The starting design is a 72-residue helical minibinder against the YjbR protein of Actinomycetes.

Target sequence: MVPRIDWRERYGGGSPRRAGRFHPSNPSRRAAAHTGPMTLTWQDVVAMATELPAVEESTWWRSPGLKVGGKGFARLRSEAEGGLALLCEMVEKEALLASGDPAFYTTPHYDGYPYILIDLDRVAPDQLRELIDAAWWLSAPAKIRKQRAAG

Starting binder sequence: MSRREIMKMILKEEMKILERRIEAFKAIFKEMEKKKIFDDDDEEDIGAMADIYMTLIAMYENLKEKLKELSQ

Computed backbone of the complex, before any changes:
């Protein structure tokens, strides 16, 4: 018998410190303002992310993922899992889940950890781009972030 | 004891805690590799554990870099 580990209680406080600097402060409250197709693929995620400095495609747990400076910030979950796992600070995660937008969800496995799950069939492309940028920011080493912080 | 020395001690203790968590995840992955068949619940458990493991590694590396800066 292989016991299932309930790590939620052991790791509930493992989030990075709050990033208190220049992030876009209010993604569009109206994600539905976008009128284009809502069907996004992993290739669309990669295209958005590779606009940012030093992003590389990688894998972990046999799934495609994205890293910057050796630190992973996005993984395409397997077909059995579903969705995109994206690094997201806890305050933003709570706001996305409270928004009522069905594109954003979580499971008990991620309770207390800075990950938001995203349904690529439902998320607005402009909002996804902003969330990818924020995830990259959380992962990128300081000198690489300086290349991006033009504003 | 200086503020710098106190901060170094705190970082070293946080790194020890992270090391134990990281080793625990490695041990779990090793035990899961012995299981020949994974159902959908296993897949989700392992996938989430892998995501969290990557985050723990990143946190550890960040603390290690801060410790290097305080040691210069």
């Amino acid at each position: 018998m292989v016991p299932r580990i309930d790590w939620r209680e052991r790791y509930g406080g493992g989030s990075p410190r709050r990033a208190g600097r220049f992030h876009p402060s209010n993604p569009s409250r109206r994600a539905a303002a976008h009128t284009g197709p809502m069907t996004l693929t992993w290739q669309d995620v990669v295209a958005m992310a590779t606009e940012l400095p030093a992003v590389e495609e990688s894998t972990w747990w046999r799934s495609p993922g994205l890293k910057v400076g050796g630190k992973g910030f996005a993984r395409l979950r397997s077909e059995a899992e579903g969705g995109l796992a994206l690094l997201c600070e806890m305050v933003e995660k709570e706001a996305l889940l409270a928004s009522g937008d069905p594109a954003f969800y979580t499971t008990p496995h991620y309770d207390g950890y800075p990950y938001i799950l995203i349904d690529l069939d439902r998320v607005a492309p402009d909002q996804l781009r902003e969330l990818i940028d924020a995830a990259w920011w959380l992962s990128a080493p300081a000198k690489i972030r300086k290349q991006r912080a033009a504003g | 004891m200086s503020r710098r020395e106190i901060m170094k001690m705190i970082l070293k203790e946080e790194m020890k805690i992270l090391e134990r968590r990281i080793e625990a995840f490695k041990a779990i992955f090793k035990e899961m590799e012995k299981k020949k068949i994974f159902d959908d619940d296993d897949e989700e458990d392992i996938g989430a554990m892998a995501d969290i493991y990557m985050t723990l590694i990143a946190m550890y590396e960040n603390l290690k870099e801060k410790l290097k800066e305080l040691s210069q």

The binder's second helix makes most of the contacts. At its middle, Asp51 forms a salt bridge with target Arg75 and hydrogen bonds with target Trp60 and Tyr110. Its early turns lie against target Trp61 and His109, and its later turns reach target Tyr115 and Lys71. This design is the first baseline.

Nothing here is measured: structures are predicted, and each change in binding reflects how a model rates that variant's interface.

## Design 1: positions 55 and 58

The binder takes alanine in place of Thr55, which hydrogen-bonds to target Tyr115, and isoleucine in place of Ala58, which touches target Lys71. Computed binding goes up, and this becomes the baseline. Ala55 rests on target Pro114 and Tyr115, while Ile58 additionally reaches target Leu87 and Ser139. Better nonpolar packing probably outweighs the lost hydrogen bonds.

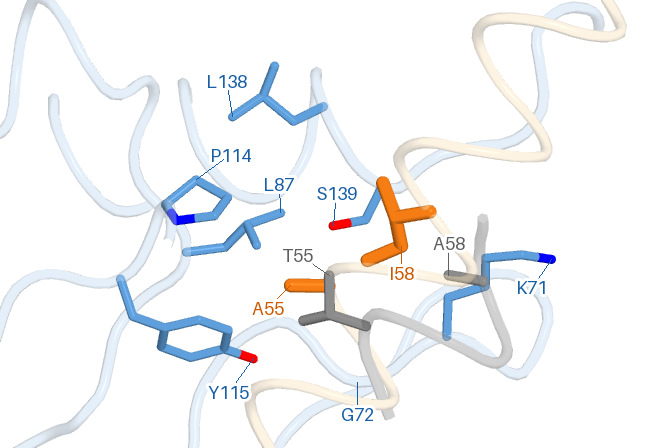
Ala55 and Ile58 near target Lys71, Leu87 and Tyr115, with old side chains gray, new ones orange and target residues blue. The close-ups each come from a single predicted structure, whose polar contacts are dashed; the text counts only contacts that most of the models share.

## Design 2: positions 43, 56 and 65

Asparagine goes in place of Glu43, lysine in place of Leu56 and valine in place of Glu65. Glu43 grazes target Arg62, Leu56 has no steady partner, and Glu65 pairs with target Arg145. Computed binding goes down. The new residues make faint contacts at most, so the lost salt bridge is a plausible cause.

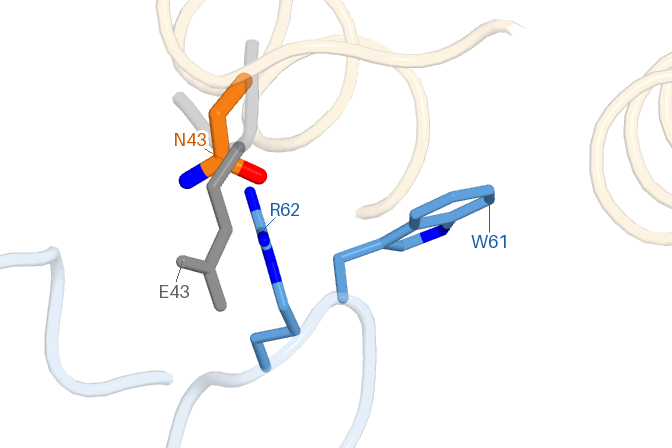
Asparagine in place of Glu43, overlaid near target Trp61 and Arg62.

## Design 3: positions 29 and 48

This design has tyrosine in place of Phe29, which meets target Trp61, and leucine in place of Ala48, which meets target His109 and Tyr110. Computed binding drops sharply. Tyr29 only brushes its partner, Leu48 keeps both of its own, and binder Asp51 loses its bond to target Trp60. Added bulk may displace the helix.

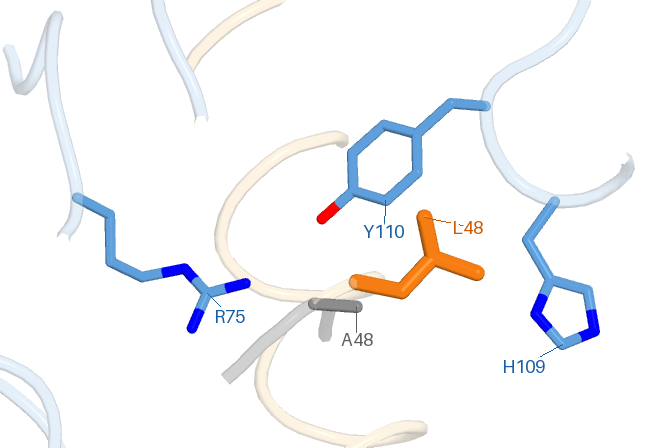
Leucine in place of Ala48, beside target Arg75, His109 and Tyr110.

## Design 4: positions 45, 46 and 47

The substitutions are lysine in place of Asp45 and alanine in place of both Ile46 and Gly47. The old residues touch target His109, Trp61 and, faintly, Arg75, respectively. Computed binding rises, and all three substitutions join the baseline. Positions 45 and 46 keep their partners, while Ala47 settles against target Trp61. Alanine favors a helix more than glycine does, which may contribute.

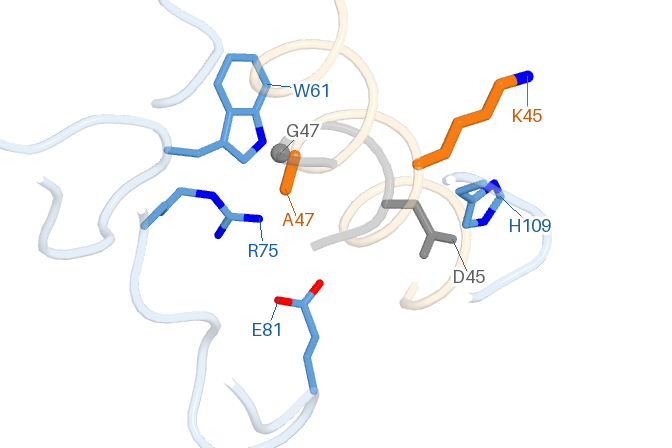
Lysine in place of Asp45 and alanine in place of Gly47, near target Trp61, Arg75 and His109.

## Design 5: positions 28 and 43

Leucine stands in place of Ile28, which lacks a steady contact, and methionine in place of Glu43, which hydrogen-bonds to target Tyr11. The pair raises computed binding and is carried forward. Leu28 grazes target Tyr11, and Met43 lies on target Trp61. A flexible nonpolar chain plausibly suits that indole ring, though neither substitution is tested alone.

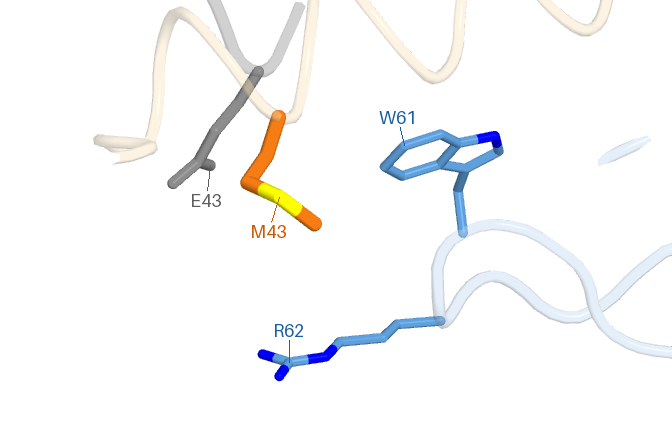
Methionine in place of Glu43, near target Trp61 and Arg62.

## Design 6: positions 47 and 56

Here methionine is in place of Ala47, which touches target Trp61, and arginine in place of Leu56, which has no steady partner. Computed binding falls steeply. Met47 adds target Arg75 and Arg56 skims target Tyr113, but binder Met43 and Ala46 leave target Trp61. The longer side chain at 47 may lever its neighbors away.

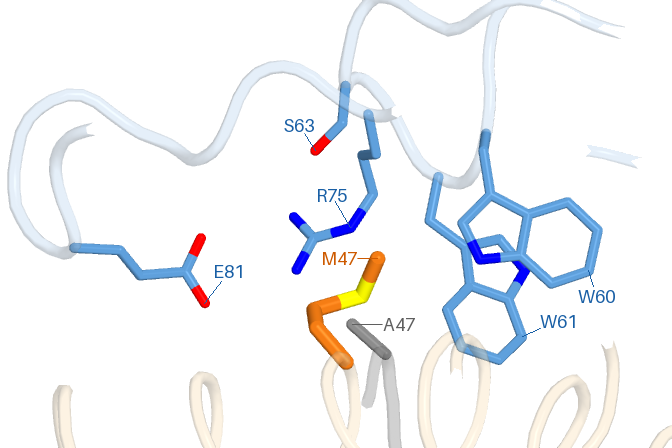
Methionine in place of Ala47, among target Trp60, Trp61 and Arg75.

## Design 7: positions 43 and 49

The binder carries tryptophan in place of Met43 and glutamine in place of Met49, whose partners are target Trp61 and Tyr11, respectively. Computed binding holds about level, and the baseline stays. Trp43 spans target Trp61 and Arg62, and Gln49 meets target His109. Losses elsewhere, including binder Ala48's contact with target Tyr110, may cancel these gains.

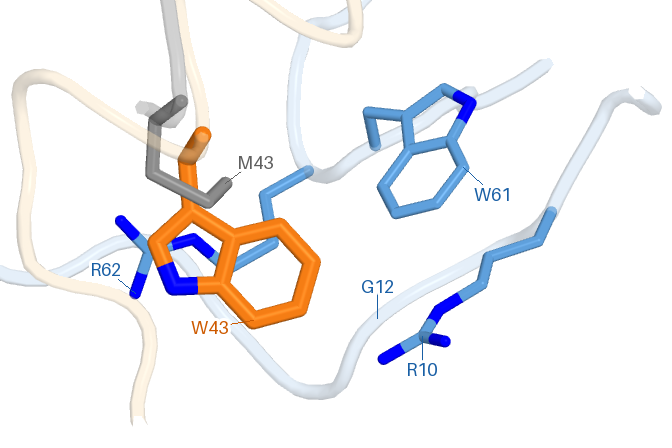
Tryptophan in place of Met43, near target Trp61 and Arg62.

## Design 8: positions 21 and 62

Isoleucine goes in place of Arg21, which lies against target Tyr113, and tyrosine in place of Asn62, which hydrogen-bonds to the backbone of target Leu138. A large drop in computed binding follows. The binder adopts a different pose, with Ile21 unengaged and Tyr62 bonded to target Arg62. Either original contact may help set its orientation.

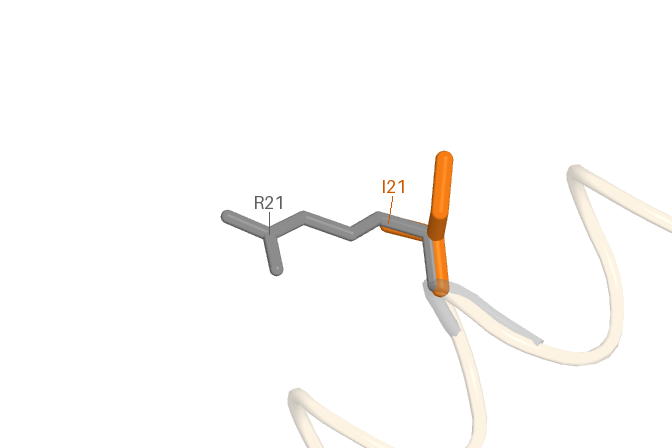
Isoleucine in place of Arg21, with no target residue close enough to draw.

## Design 9: positions 17 and 58

This design puts tryptophan in place of Ile17, which is off the interface, and glutamate in place of Ile58, which nestles among target Lys71, Leu87, Leu138 and Ser139. Computed binding goes far down. Trp17 finds no partner, and Glu58 retains only the lysine. A carboxylate probably suits this leucine-lined patch poorly.

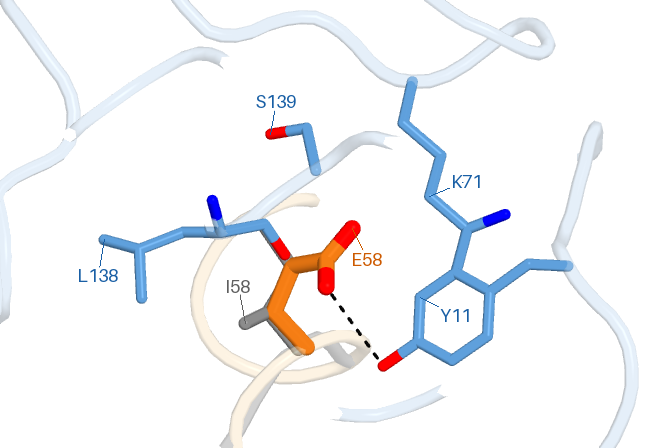
Glutamate in place of Ile58, near target Lys71, Leu138 and Ser139.

## Design 10: positions 14 and 50

Arginine is in place of Glu14, which touches target Val2, and serine in place of Ala50, which brushes target Trp60 and Trp61. Computed binding is essentially unchanged, and neither is kept. Arg14 loses the contact, while Ser50 brushes the same rings, suggesting that both changes are tolerated.

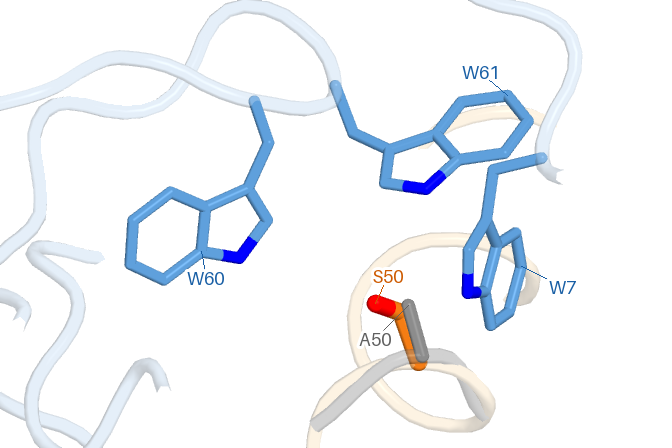
Serine in place of Ala50, near target Trp7, Trp60 and Trp61.

## Design 11: positions 51 and 62

The binder takes methionine in place of Asp51, which bonds to target Trp60, Arg75 and Tyr110, and valine in place of Asn62, which bonds to target Leu138. Computed binding declines heavily. Met51 still lies against target Arg75 and Tyr115, but the salt bridge and side-chain hydrogen bonds vanish, and Val62 scarcely reaches its partner. Packing apparently cannot replace these polar links.

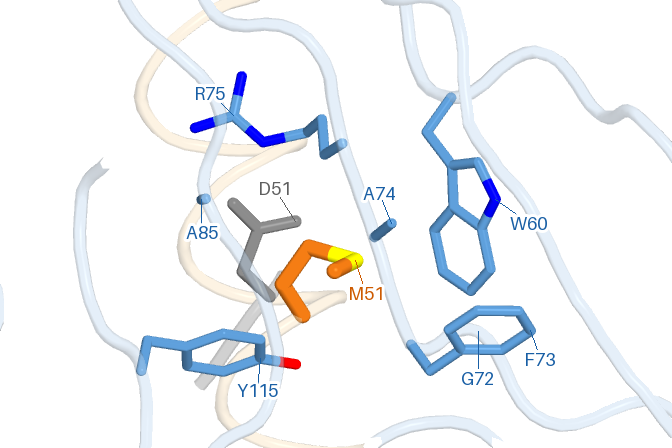
Methionine in place of Asp51, among target Trp60, Arg75 and Tyr115.

## Design 12: positions 14 and 55

Aspartate stands in place of Glu14, which meets target Val2, and glutamate in place of Ala55, which meets target Tyr115. The result is much lower computed binding. Asp14 gains a salt bridge to target Arg10. Glu55 presses on target Leu87, Pro114 and Tyr115, and binder Ile58 loses that leucine. Crowding a charge into this nonpolar spot is the likely cost.

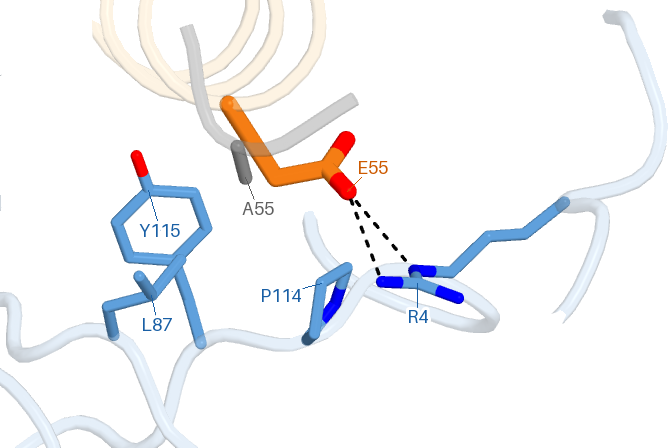
Glutamate in place of Ala55, beside target Leu87, Pro114 and Tyr115.

## Design 13: positions 24, 25 and 49

The substitutions are glutamate in place of Ala24, leucine in place of Phe25 and glutamine in place of Met49. Ala24 has no steady partner, Phe25 touches target Tyr113, and Met49 touches target Tyr11. Computed binding goes down. Of the three, only Gln49 engages the target, at His109. Since design 7 tolerates Gln49, the first-helix changes may be responsible, though the contacts do not settle this.

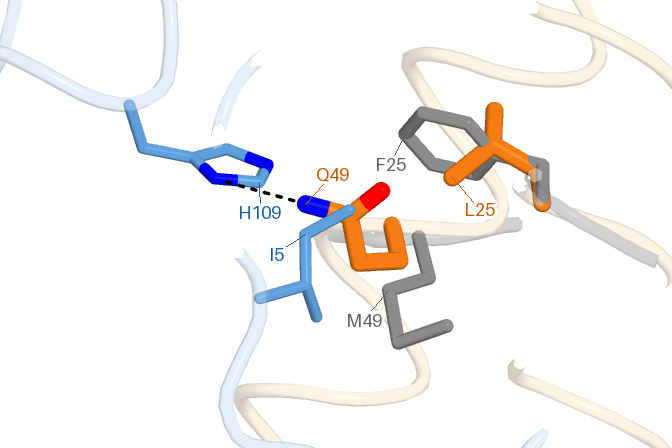
Leucine in place of Phe25 and glutamine in place of Met49, with target Ile5 and His109.

## Design 14: positions 17, 43 and 47

Leucine goes in place of Ile17, phenylalanine in place of Met43 and aspartate in place of Ala47. Ile17 is off the interface, while the other two rest on target Trp61. Computed binding decreases. Leu17 remains unengaged, Phe43 adds target Arg62, and Asp47 forms salt bridges with target Arg75 and Arg77. These may not repay disturbing binder Asp51, which loses its bond to target Trp60.

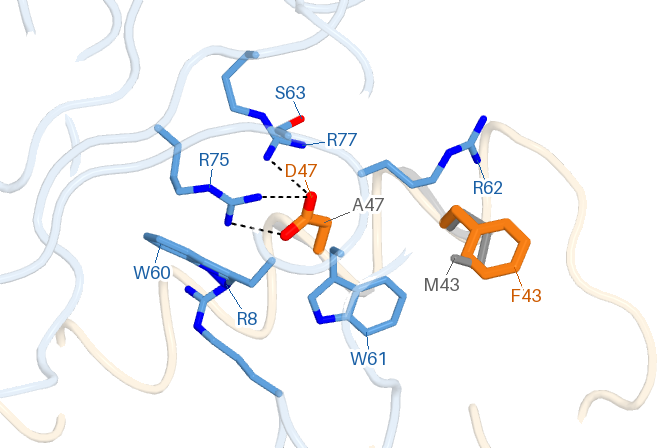
Phenylalanine in place of Met43 and aspartate in place of Ala47, near target Trp61, Arg62, Arg75 and Arg77.

## Design 15: positions 48, 52 and 59

This design has valine in place of both Ala48 and Ile52, which together cover target His109, Tyr110 and Tyr113, and phenylalanine in place of Met59, which touches target Pro114. Computed binding hardly moves, so the baseline stands. The valines keep those partners. Phe59 adds target Leu87, Glu89 and Leu138, but binder Ile58 loses the last of these, perhaps an even trade.

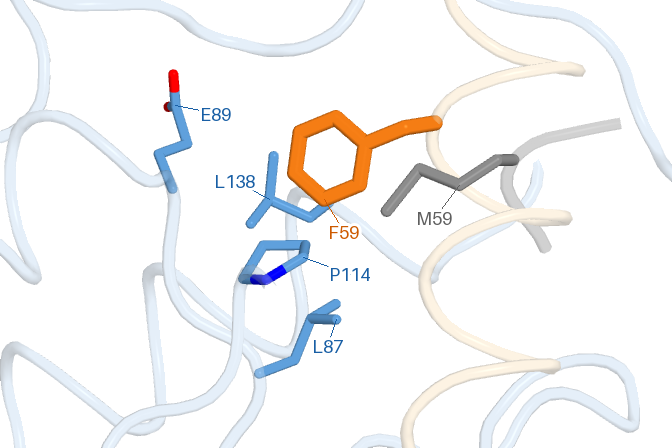
Phenylalanine in place of Met59, among target Leu87, Glu89, Pro114 and Leu138.

## Design 16: positions 28, 47 and 56

Lysine is in place of Leu28, glutamate in place of Ala47 and valine in place of Leu56. Leu28 grazes target Tyr11, Ala47 meets target Trp61, and Leu56 lacks a partner. Computed binding falls. Only Glu47 makes steady contact, pairing with target Arg75 but also approaching target Glu81. Its bulk and the charge repulsion may outweigh the salt bridge.

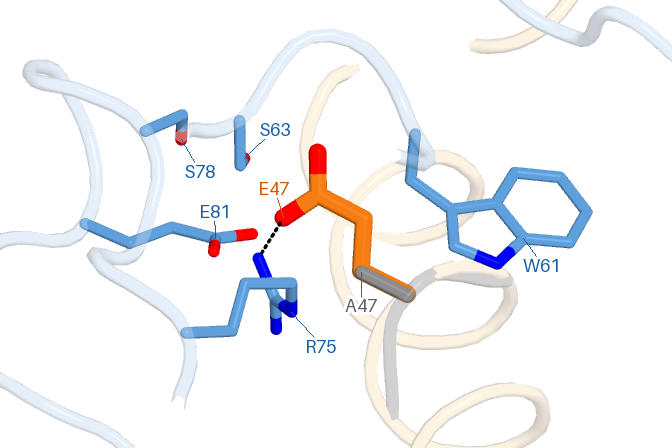
Glutamate in place of Ala47, near target Trp61, Arg75 and Glu81.

## Design 17: positions 47 and 59

The binder carries leucine in place of Ala47, which touches target Trp61, and proline in place of Met59, which touches target Pro114. Computed binding ends up far lower. Leu47 extends to target Arg75, Pro59 loses contact, and binder Asp51 releases target Trp60. Both crowding at 47 and proline's disruption of the helix could contribute.

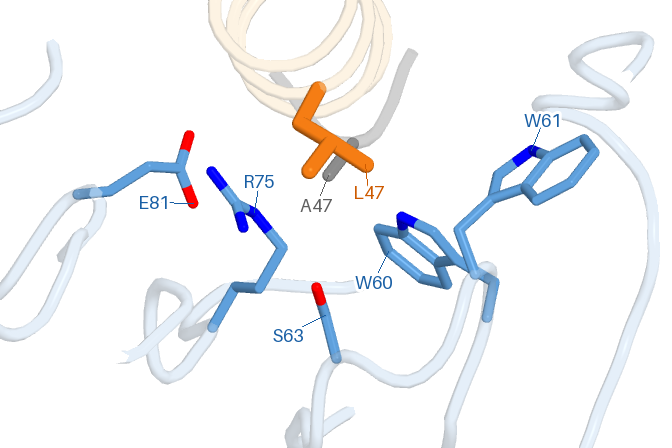
Leucine in place of Ala47, beside target Trp60, Trp61 and Arg75.

## Design 18: positions 14 and 68

Arginine stands in place of Glu14, which meets target Val2, and glutamate in place of Lys68, which has no steady partner. Computed binding stays about the same, and neither is kept. Neither new residue engages the target, so charge at these peripheral sites probably matters little.

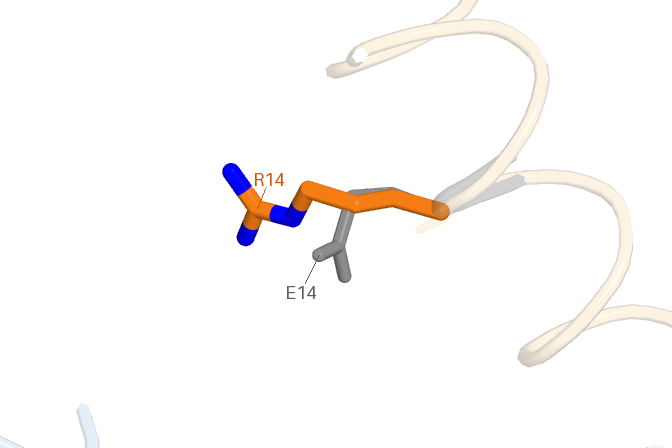
Arginine in place of Glu14, with no target residue within drawing range.

## What the predictions favor

The best overall is design 5, which accumulates the substitutions of designs 1, 4 and 5. Its computed binding is far above that of the start, and its interface is confidently predicted.

Final binder sequence: MSRREIMKMILKEEMKILERRIEAFKALFKEMEKKKIFDDDDMEKAAAMADIYMALIIMYENLKEKLKELSQ

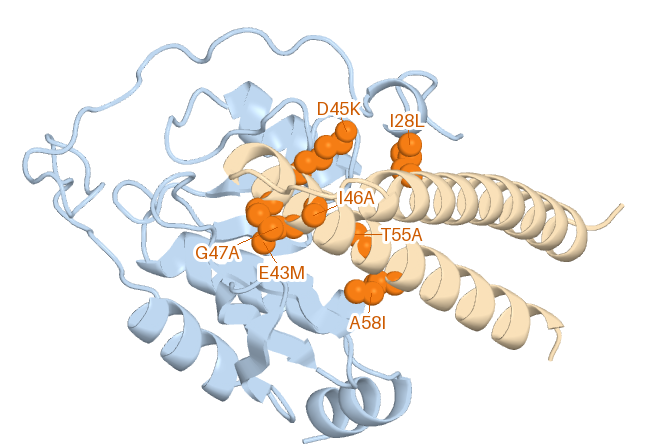
The final complex, with the target pale blue, the binder pale orange and side chains that differ from the start as orange spheres.

The predictions favor a helix anchored by aspartate at binder position 51, bonded to target Trp60, Arg75 and Tyr110. On one side, binder Met43, Ala46 and Ala47 cover target Trp61, and alanine or valine at 48 fits against target His109 and Tyr110. On the other, a small Ala55 and hydrophobic residues at 58 and 59 cover target Tyr115, Leu87, Leu138 and Pro114. Binder Asn62 and Glu65 add polar links to target Leu138 and Arg145, while binder Arg21 and Phe25 rest on target Tyr113.

Because substitutions always come in groups, single-position lessons remain inferences. With that caveat, the predictions argue against residues larger than alanine at binder position 47, even those that gain a salt bridge. They also disfavor leucine at 48, negative charge at 55 or 58, proline within the binding helix, and giving up the polar contacts at 51, 62 and 65.